# A minibinder against a Euryhalocaulis DUF427 protein

The target was a DUF427 domain-containing protein from Euryhalocaulis, possibly a single domain of it.

Target sequence: MSKSAGDHPITIETEPRRVTVEAGGRTIIGANVVLVLKEAGYKPVFYFARDAAAMALLEKSDHVTHCPYKGDATHYHVRTPDGLIENAVWSYENPRDGVSEIKDHLAVYPSKLDMTEH

Starting binder, 92 residues: SEEHRAEAERILKEILGFSSEQAQEMVDRLENFLEEALISSLFTPENERDLMDRFIMAASELYGEMSELAEDFAHDELDEVANEVFELLMRR

In silico complex, binder last:
């Protein structure tokens, strides 16, 4: 809970939202319920359960990023008819205790995939 | 190195929306952070993860202080940039 230089509040709430994520004419994620992670003053992020995702279209990447607040994020490429969209999806597969609710959920970079809330 | 500094500045501008002046200041402050940590801490491979953690936390706080754009980006996008900037500034 202690932070080195200031407060970094994180909240996670389950919300009934209909969201699709598409790329290359394919639906990558289709969810009716999401986790909404809000983090300090940063933009909120939707986290999706893997059962809402077409996991066969995801290819695990060697790319890993470290977050001191959330843990290490693994990444996935998205397969499309036109090739891979590299590192477009991330997942905290071993999150820190304060954010255990997002374990193995998927999030997407909105600059790389087409996300629509309905 | 000068090439590595320049690349760090470019990444901050292109990904997190900094002006050139903001990117220069951010890199200067993060380099000073690393220099102070190097002087005052034991450096071992075992401590590098802790140094990286502290660096990313410093970057997060600096971005929030220097930019009104924080709410336009997920923290994970800052993490991506901060991870890369750490590697660039730690190289020789």
């Amino acid at each position: 809970m202690s932070k080195s230089a200031g407060d970094h509040p994180i909240t996670i709430e389950t919300e009934p939202r209909r969201v699709t994520v598409e790329a290359g004419g394919r639906t990558i994620i289709g969810a009716n319920v999401v986790l909404v992670l809000k983090e300090a003053g940063y933009k909120p992020v939707f986290y999706f359960a893997r059962d809402a995702a077409a996991m066969a279209l995801l290819e695990k990447s060697d790319h890993v990023t470290h977050c001191p607040y959330k843990g290490d994020a693994t990444h996935y490429h998205v397969r499309t008819p036109d090739g891979l969209i590299e590192n477009a999806v991330w997942s905290y597969e071993n999150p820190r205790d304060g954010v255990s609710e997002i374990k193995d959920h998927l999030a997407v970079y909105p600059s790389k995939l087409d996300m629509t809330e309905h | 190195s000068e090439e590595h500094r320049a690349e760090a500045e470019r990444i901050l501008k292109e990904i997190l929306g900094f002006s050139s002046e903001q990117a220069q200041e951010m890199v200067d402050r993060l380099e000073n952070f690393l220099e102070e940590a190097l002087i005052s801490s034991l450096f071992t491979p075992e401590n590098e993860r802790d140094l990286m953690d502290r660096f990313i936390m410093a970057a997060s706080e600096l971005y929030g202080e220097m930019s009104e754009l924080a709410e336009d980006f997920a923290h994970d996008e800052l993490d991506e940039v901060a991870n890369e900037v750490f590697e660039l500034l730690m190289r020789r």

The site combined strands and loops, with the target's Tyr42 and Lys43 on one side, His66 to Lys70 on another, and Trp90, Tyr92 and Tyr109 alongside. The binder met it with helix 3, helix 4 and their connecting loop. All structures and binding outcomes here were computed, not measured. Mutations always refer to the binder, and each variant was built on and compared with the best design so far.

## Helix 3 and its neighbours

The first variant, p.Ser60Met/p.Asn83Leu, had far lower predicted affinity. No reliable complex emerged. The binder's Ser60 had hydrogen-bonded to the target's Tyr42, and its Asn83 to the backbone of target His66. Hydrophobic side chains could not replace that polar chemistry, though either mutation might have been responsible.

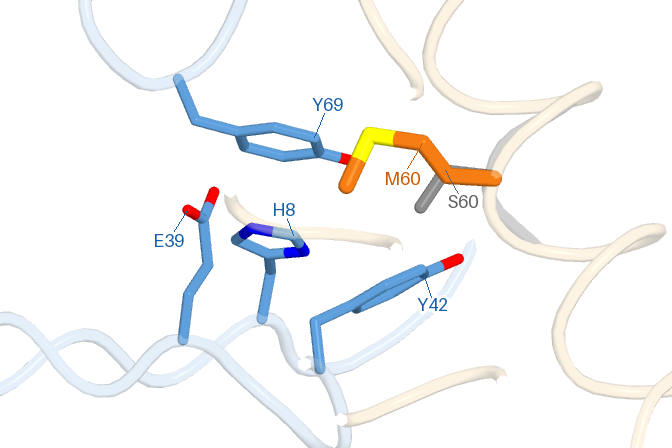
p.Ser60Met laid onto the earlier complex near target Tyr42 and Tyr69, with the old side chain gray, the new one orange and target residues blue. Here and below, any dashes link polar atoms that lie close in one sampled model; only those that persist from model to model count as bonds in the text.

Predicted affinity was higher for p.Ile56Thr/p.Glu68Thr/p.Asp72Phe, which became the best design so far. The smaller threonine at 56 still rested on the target's Pro68 but left His66, and the binder's Arg49 and Asp53 lost their hydrogen bonds to that histidine. Binder position 68 stayed clear of the target, while 72 only grazed target Lys43. These contacts did not explain the gain.

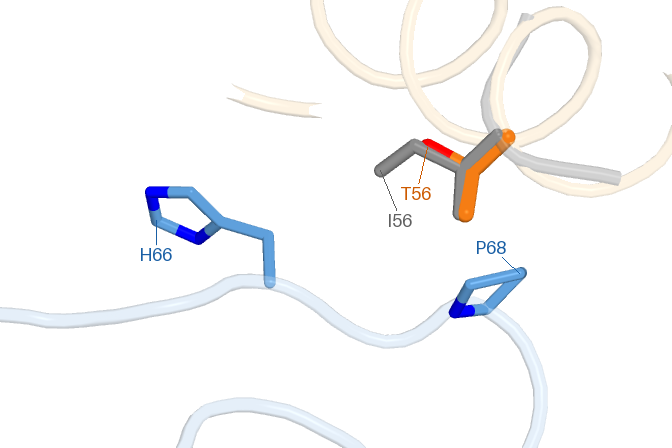
p.Ile56Thr beside the target's His66 and Pro68.

With p.Gly64Arg/p.Glu71Lys, predicted affinity rose again, and both mutations were carried forward. Glycine had hardly reached the target's Tyr42, whereas arginine lay against Ala40 and Tyr42 and hydrogen-bonded to the Asp7 backbone. The binder's His75 also gained a hydrogen bond to target Glu39. Position 71 remained peripheral, so arginine's reach was the likelier cause, although it was not isolated.

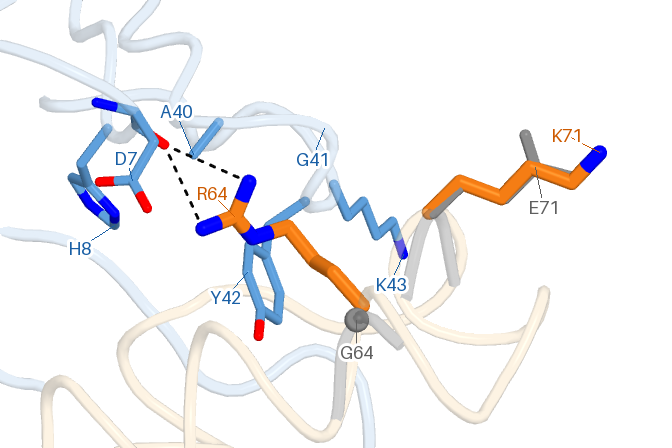
p.Gly64Arg and p.Glu71Lys with the target's Asp7, Ala40, Tyr42 and Lys43.

The variant p.Met57Ile/p.Ser60Glu/p.Phe73Val lowered predicted affinity. Isoleucine gave up most of methionine's contact with the target's Pro68 and Tyr69, and glutamate bonded to Tyr69 in place of Tyr42. The binder's Arg64 also came off that Tyr42, while Val73 kept the backbone hydrogen bond to target Lys43. A looser fit along helix 3 was a plausible cause.

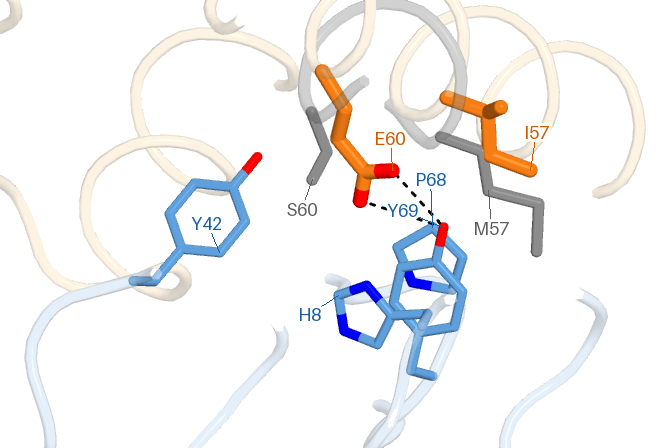
p.Ser60Glu and p.Met57Ile near the target's Tyr42, Pro68 and Tyr69.

## The connecting loop and the start of helix 4

For p.Ala70Arg/p.Asp76Tyr, predicted affinity fell sharply, leaving no dependable binding arrangement. The binder's Ala70 had sat against target Tyr42. Its Asp76 had formed a salt bridge with the target's Lys70 and hydrogen bonds with Trp90 and Tyr92. Both replacements may have been too bulky, and tyrosine also removed the charge.

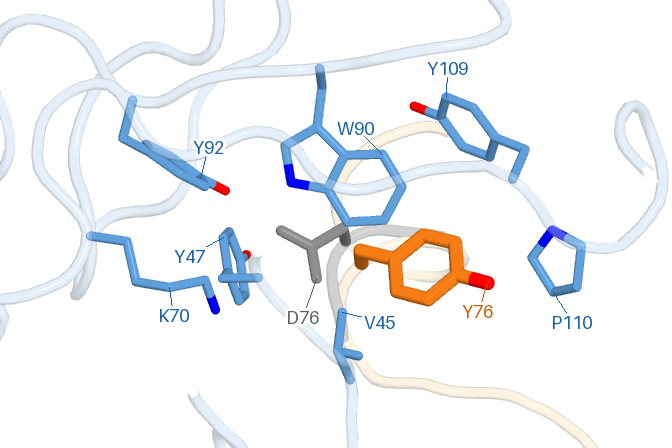
p.Asp76Tyr among the target's Lys70, Trp90, Tyr92 and Tyr109.

The pair p.Asn32Glu/p.Ala74Ile left predicted affinity about the same and was not kept. Position 32, in helix 2, made no lasting contact. Isoleucine at 74 reached the target's Lys43, Val45, Trp90 and Tyr109, where alanine had made little contact. The binder's His75 lost its bond to target Glu39, perhaps offsetting the extra packing.

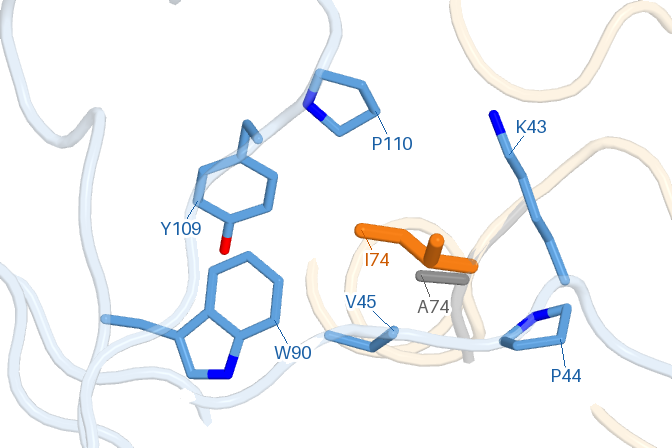
p.Ala74Ile with the target's Lys43, Val45, Trp90 and Tyr109.

Lower predicted affinity followed p.Ser60Glu/p.Asp76Gln. Glutamate hydrogen-bonded to the target's His8, Tyr42 and Tyr69, but the backbone-mediated bond seen with serine disappeared. Glutamine gave up the salt bridge to target Lys70 and bonded to Thr65, Tyr92 and Tyr109. New hydrogen bonds alone were no guarantee of a better prediction.

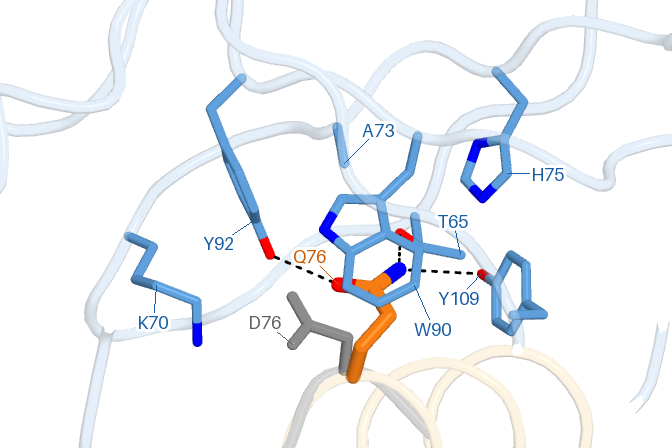
p.Asp76Gln near the target's Thr65, Lys70, Tyr92 and Tyr109.

The combination p.Met57Trp/p.Asp76Ser/p.Asp79Tyr was predicted to bind much more weakly. It could not be placed with confidence. Large rings replaced side chains that had fitted against the target's Pro68 and Tyr69 (binder position 57) and Cys67 (position 79), while serine lacked Asp76's charge. Crowding, the missing salt bridge or both could have contributed.

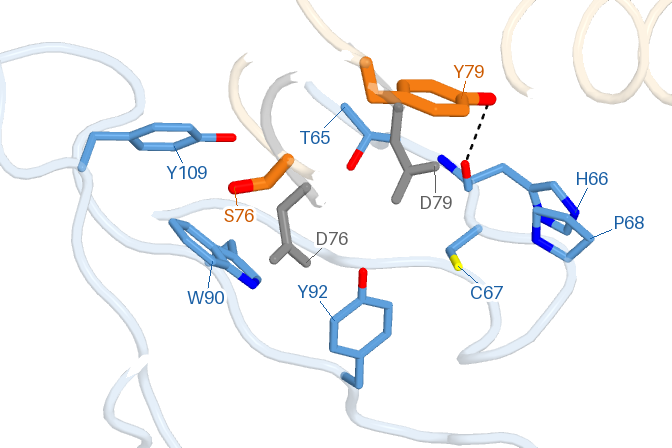
p.Asp76Ser and p.Asp79Tyr with the target's Cys67, Trp90 and Tyr92.

## The flanks of the interface

Predicted affinity was far lower with p.Glu61Tyr/p.Lys71Arg/p.Asn83Ser, and the docking became uncertain. The binder's Glu61 had been near the like charge of target Asp7, and its Lys71 had only skimmed the surface. Serine at 83 may have been too short to reach the target's His66 backbone as asparagine had.

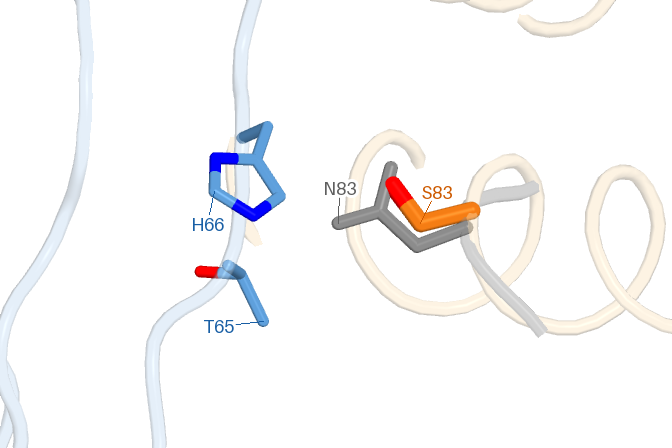
p.Asn83Ser laid onto the earlier complex beside target Thr65 and His66.

A large drop in predicted affinity also came with p.Glu61Arg/p.Phe73Asn/p.Glu80Ser. The binder shifted, and none of the new residues held a steady contact. Glu80's hydrogen bonds to the target's His63, His75 and Tyr109 vanished, as did the loop's backbone bond to target Lys43. Reversing the charge near target Asp7 produced no salt bridge.

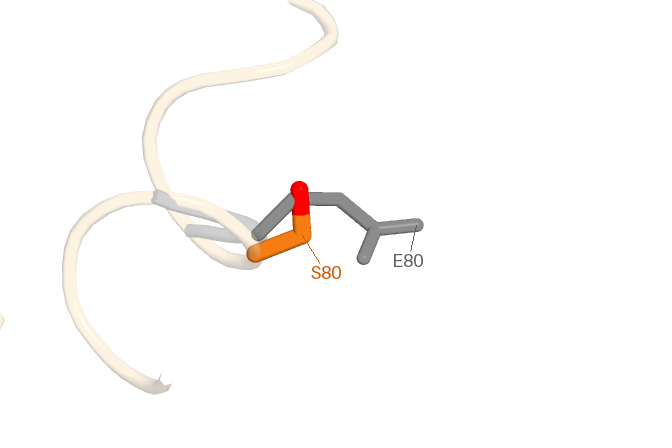
p.Glu80Ser with the old binder laid onto the new arrangement, and no target residue near enough to draw.

Predicted affinity was essentially unchanged by p.Phe73Val/p.Val85Ala, which was not adopted. Valine preserved the bond to the target's Lys43, as a backbone-to-backbone contact allows, and binder position 85 stayed off the interface. The ring at 73 thus appeared dispensable, pointing to the helix 3 mutations in the earlier variant containing p.Phe73Val.

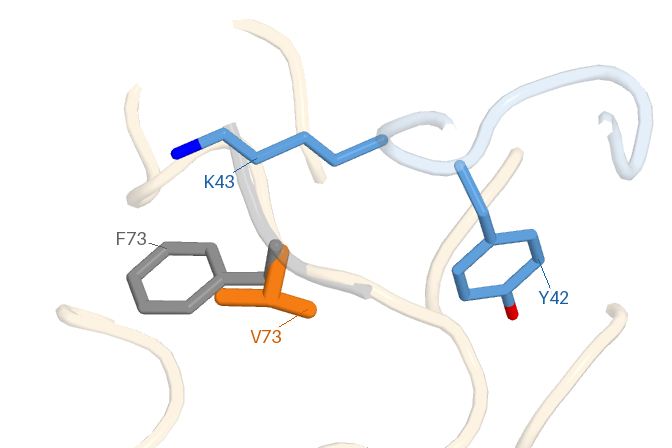
p.Phe73Val beside the target's Tyr42 and Lys43.

## Contacts around target His66, Tyr42 and Trp90

The variant p.Lys71His/p.Asp76Leu/p.Asn83Leu gave far lower predicted affinity. No convincing complex formed. Binder position 71 had contributed little contact, so suspicion fell on the leucines. They resembled aspartate and asparagine in shape but could not hydrogen-bond to the target's Trp90, Tyr92 or His66 backbone.

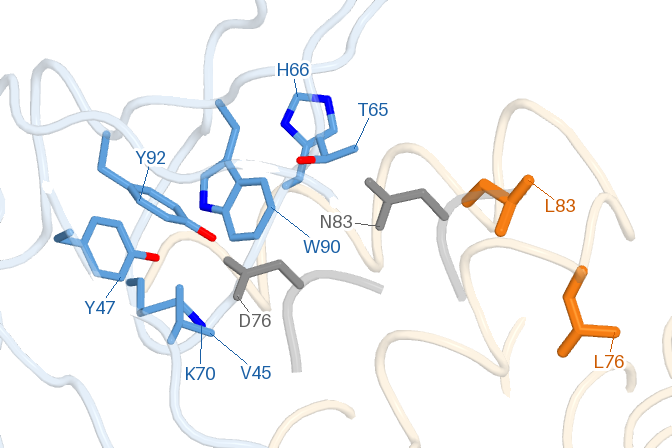
p.Asp76Leu and p.Asn83Leu laid onto the earlier complex near target His66, Lys70 and Trp90.

With p.Arg49Asp/p.Asp53Ala/p.Asn83His, predicted affinity dropped steeply and the binder had no reliable placement. Its Arg49 had lain against the target's His66 and paired with target Asp72, so aspartate probably turned attraction into repulsion. Alanine offered less surface to target Pro68, and histidine replaced the amide that had bonded to the His66 backbone.

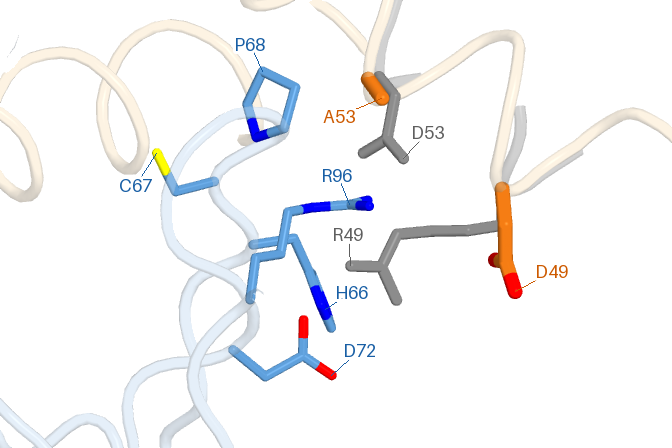
p.Arg49Asp and p.Asp53Ala laid onto the earlier complex near target His66, Pro68 and Asp72.

Much lower affinity was predicted for p.Asp53Asn/p.Arg64Asn/p.Asn83Gln. Binder residue 53 now only brushed target Pro68. Asparagine at 64 bonded to the target's Tyr42 but lost Asp7 and Ala40, while the binder's Ser60 lost a bond to that tyrosine. The longer glutamine at 83 moved from the target's His66 backbone to that of Val64, suggesting that length mattered even with the amide retained.

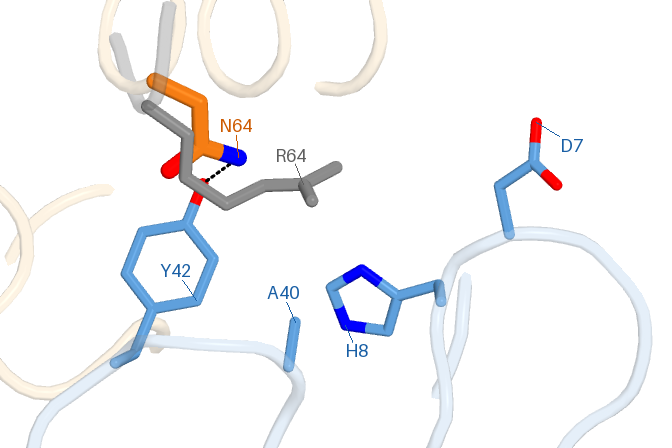
p.Arg64Asn with the target's Asp7, His8, Ala40 and Tyr42.

The mutations p.Arg64Gly/p.Asp76Ile/p.Glu77Ala greatly reduced predicted affinity. The complex was no longer well defined. They removed side chains that had contacted the target's Asp7, Lys70 and Tyr109, respectively. Because the starting design had docked with glycine at 64, that reversion alone seemed an insufficient explanation.

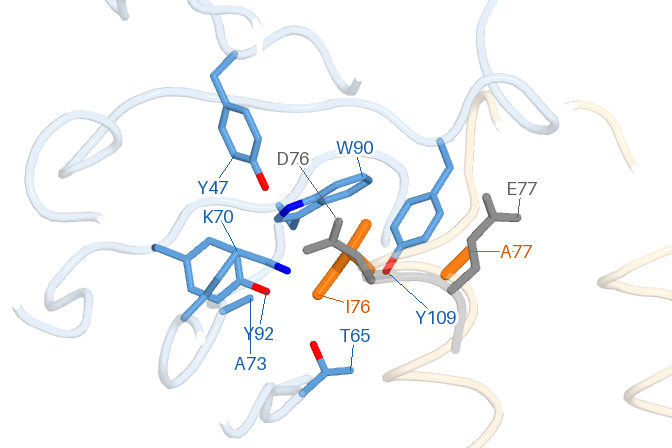
p.Asp76Ile and p.Glu77Ala near the target's Lys70, Trp90, Tyr92 and Tyr109.

For p.Ser60Met/p.Arg64Gly/p.Asp76Val, predicted affinity was again far lower, with no trustworthy docking. The binder's Ser60 and Arg64 had both engaged target Tyr42, while valine put a nonpolar group where aspartate had met the target's Lys70 and Tyr92. Separate parts of the interface were probably weakened together.

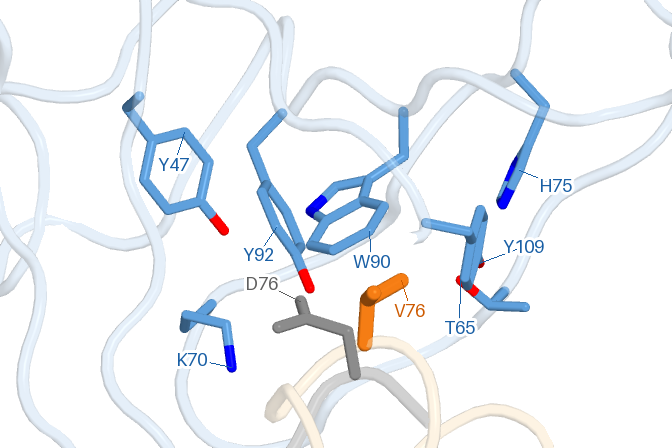
p.Asp76Val laid onto the earlier complex among target Lys70, Trp90 and Tyr92.

Predicted affinity fell a long way with p.Phe73Leu/p.Ala74Gln/p.Asp76Trp. The binder found no definite position. Its residues 73 and 74 had tolerated other substitutions, so the likeliest cause was tryptophan, large and uncharged, in the space aspartate had occupied beside the target's Lys70 and Trp90.

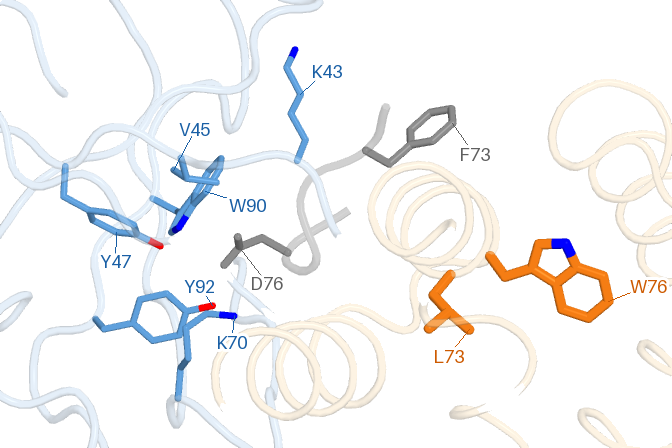
p.Asp76Trp and p.Phe73Leu laid onto the earlier complex near target Lys43, Lys70 and Trp90.

The variant p.Lys71Pro/p.Asp76Gln made little difference to predicted affinity and was not retained. Proline stayed peripheral, and the binder's Ala70 gained a backbone bond to target Lys43. Glutamine again bonded to the target's Thr65, Tyr92 and Tyr109 without a salt bridge. That bridge was therefore not indispensable here, and p.Ser60Glu became the likelier liability in the earlier pairing with glutamine.

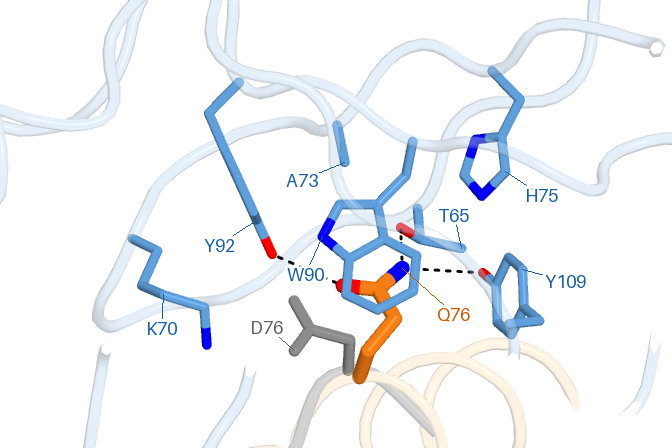
p.Asp76Gln among the target's Thr65, Trp90, Tyr92 and Tyr109.

## The interface as a whole

The best design overall carried p.Ile56Thr/p.Gly64Arg/p.Glu68Thr/p.Glu71Lys/p.Asp72Phe. It had a confidently modelled interface and higher predicted affinity than the start.

Final sequence: SEEHRAEAERILKEILGFSSEQAQEMVDRLENFLEEALISSLFTPENERDLMDRFTMAASELYREMSTLAKFFAHDELDEVANEVFELLMRR

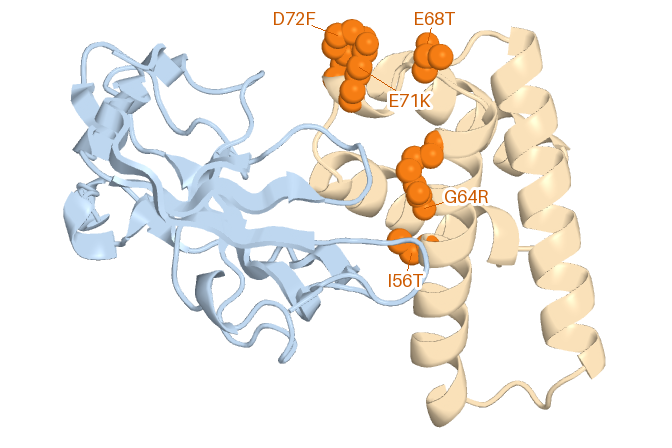
The whole final complex, with the target pale blue, the binder pale orange and side chains that differ from the start as orange spheres.

Since mutations always came in groups, the preferences at individual positions remained inferences. Around the target's Tyr42, the predictions favored a small polar serine at binder position 60 and a long arginine at 64, supported by the binder's Tyr63, Ala70, His75 and Leu78. Along the target's His66 to Tyr69, they favored a flexible methionine at binder position 57 and asparagine at 83, with arginine at 49 reaching target Asp72.

At binder position 76, they favored a compact hydrogen-bonding side chain facing the target's Trp90 and Tyr92: aspartate, with glutamine tolerated. The binder's Glu80 suited the polar groups of target His63, His75 and Tyr109, while loop positions 71, 73 and 74 allowed some variation. The changes to avoid, judging by the variants that carried them, were hydrophobic, aromatic or very short residues at 76, larger residues at 60, a negative charge at 49, and replacement of the binder's Glu80 or Asn83.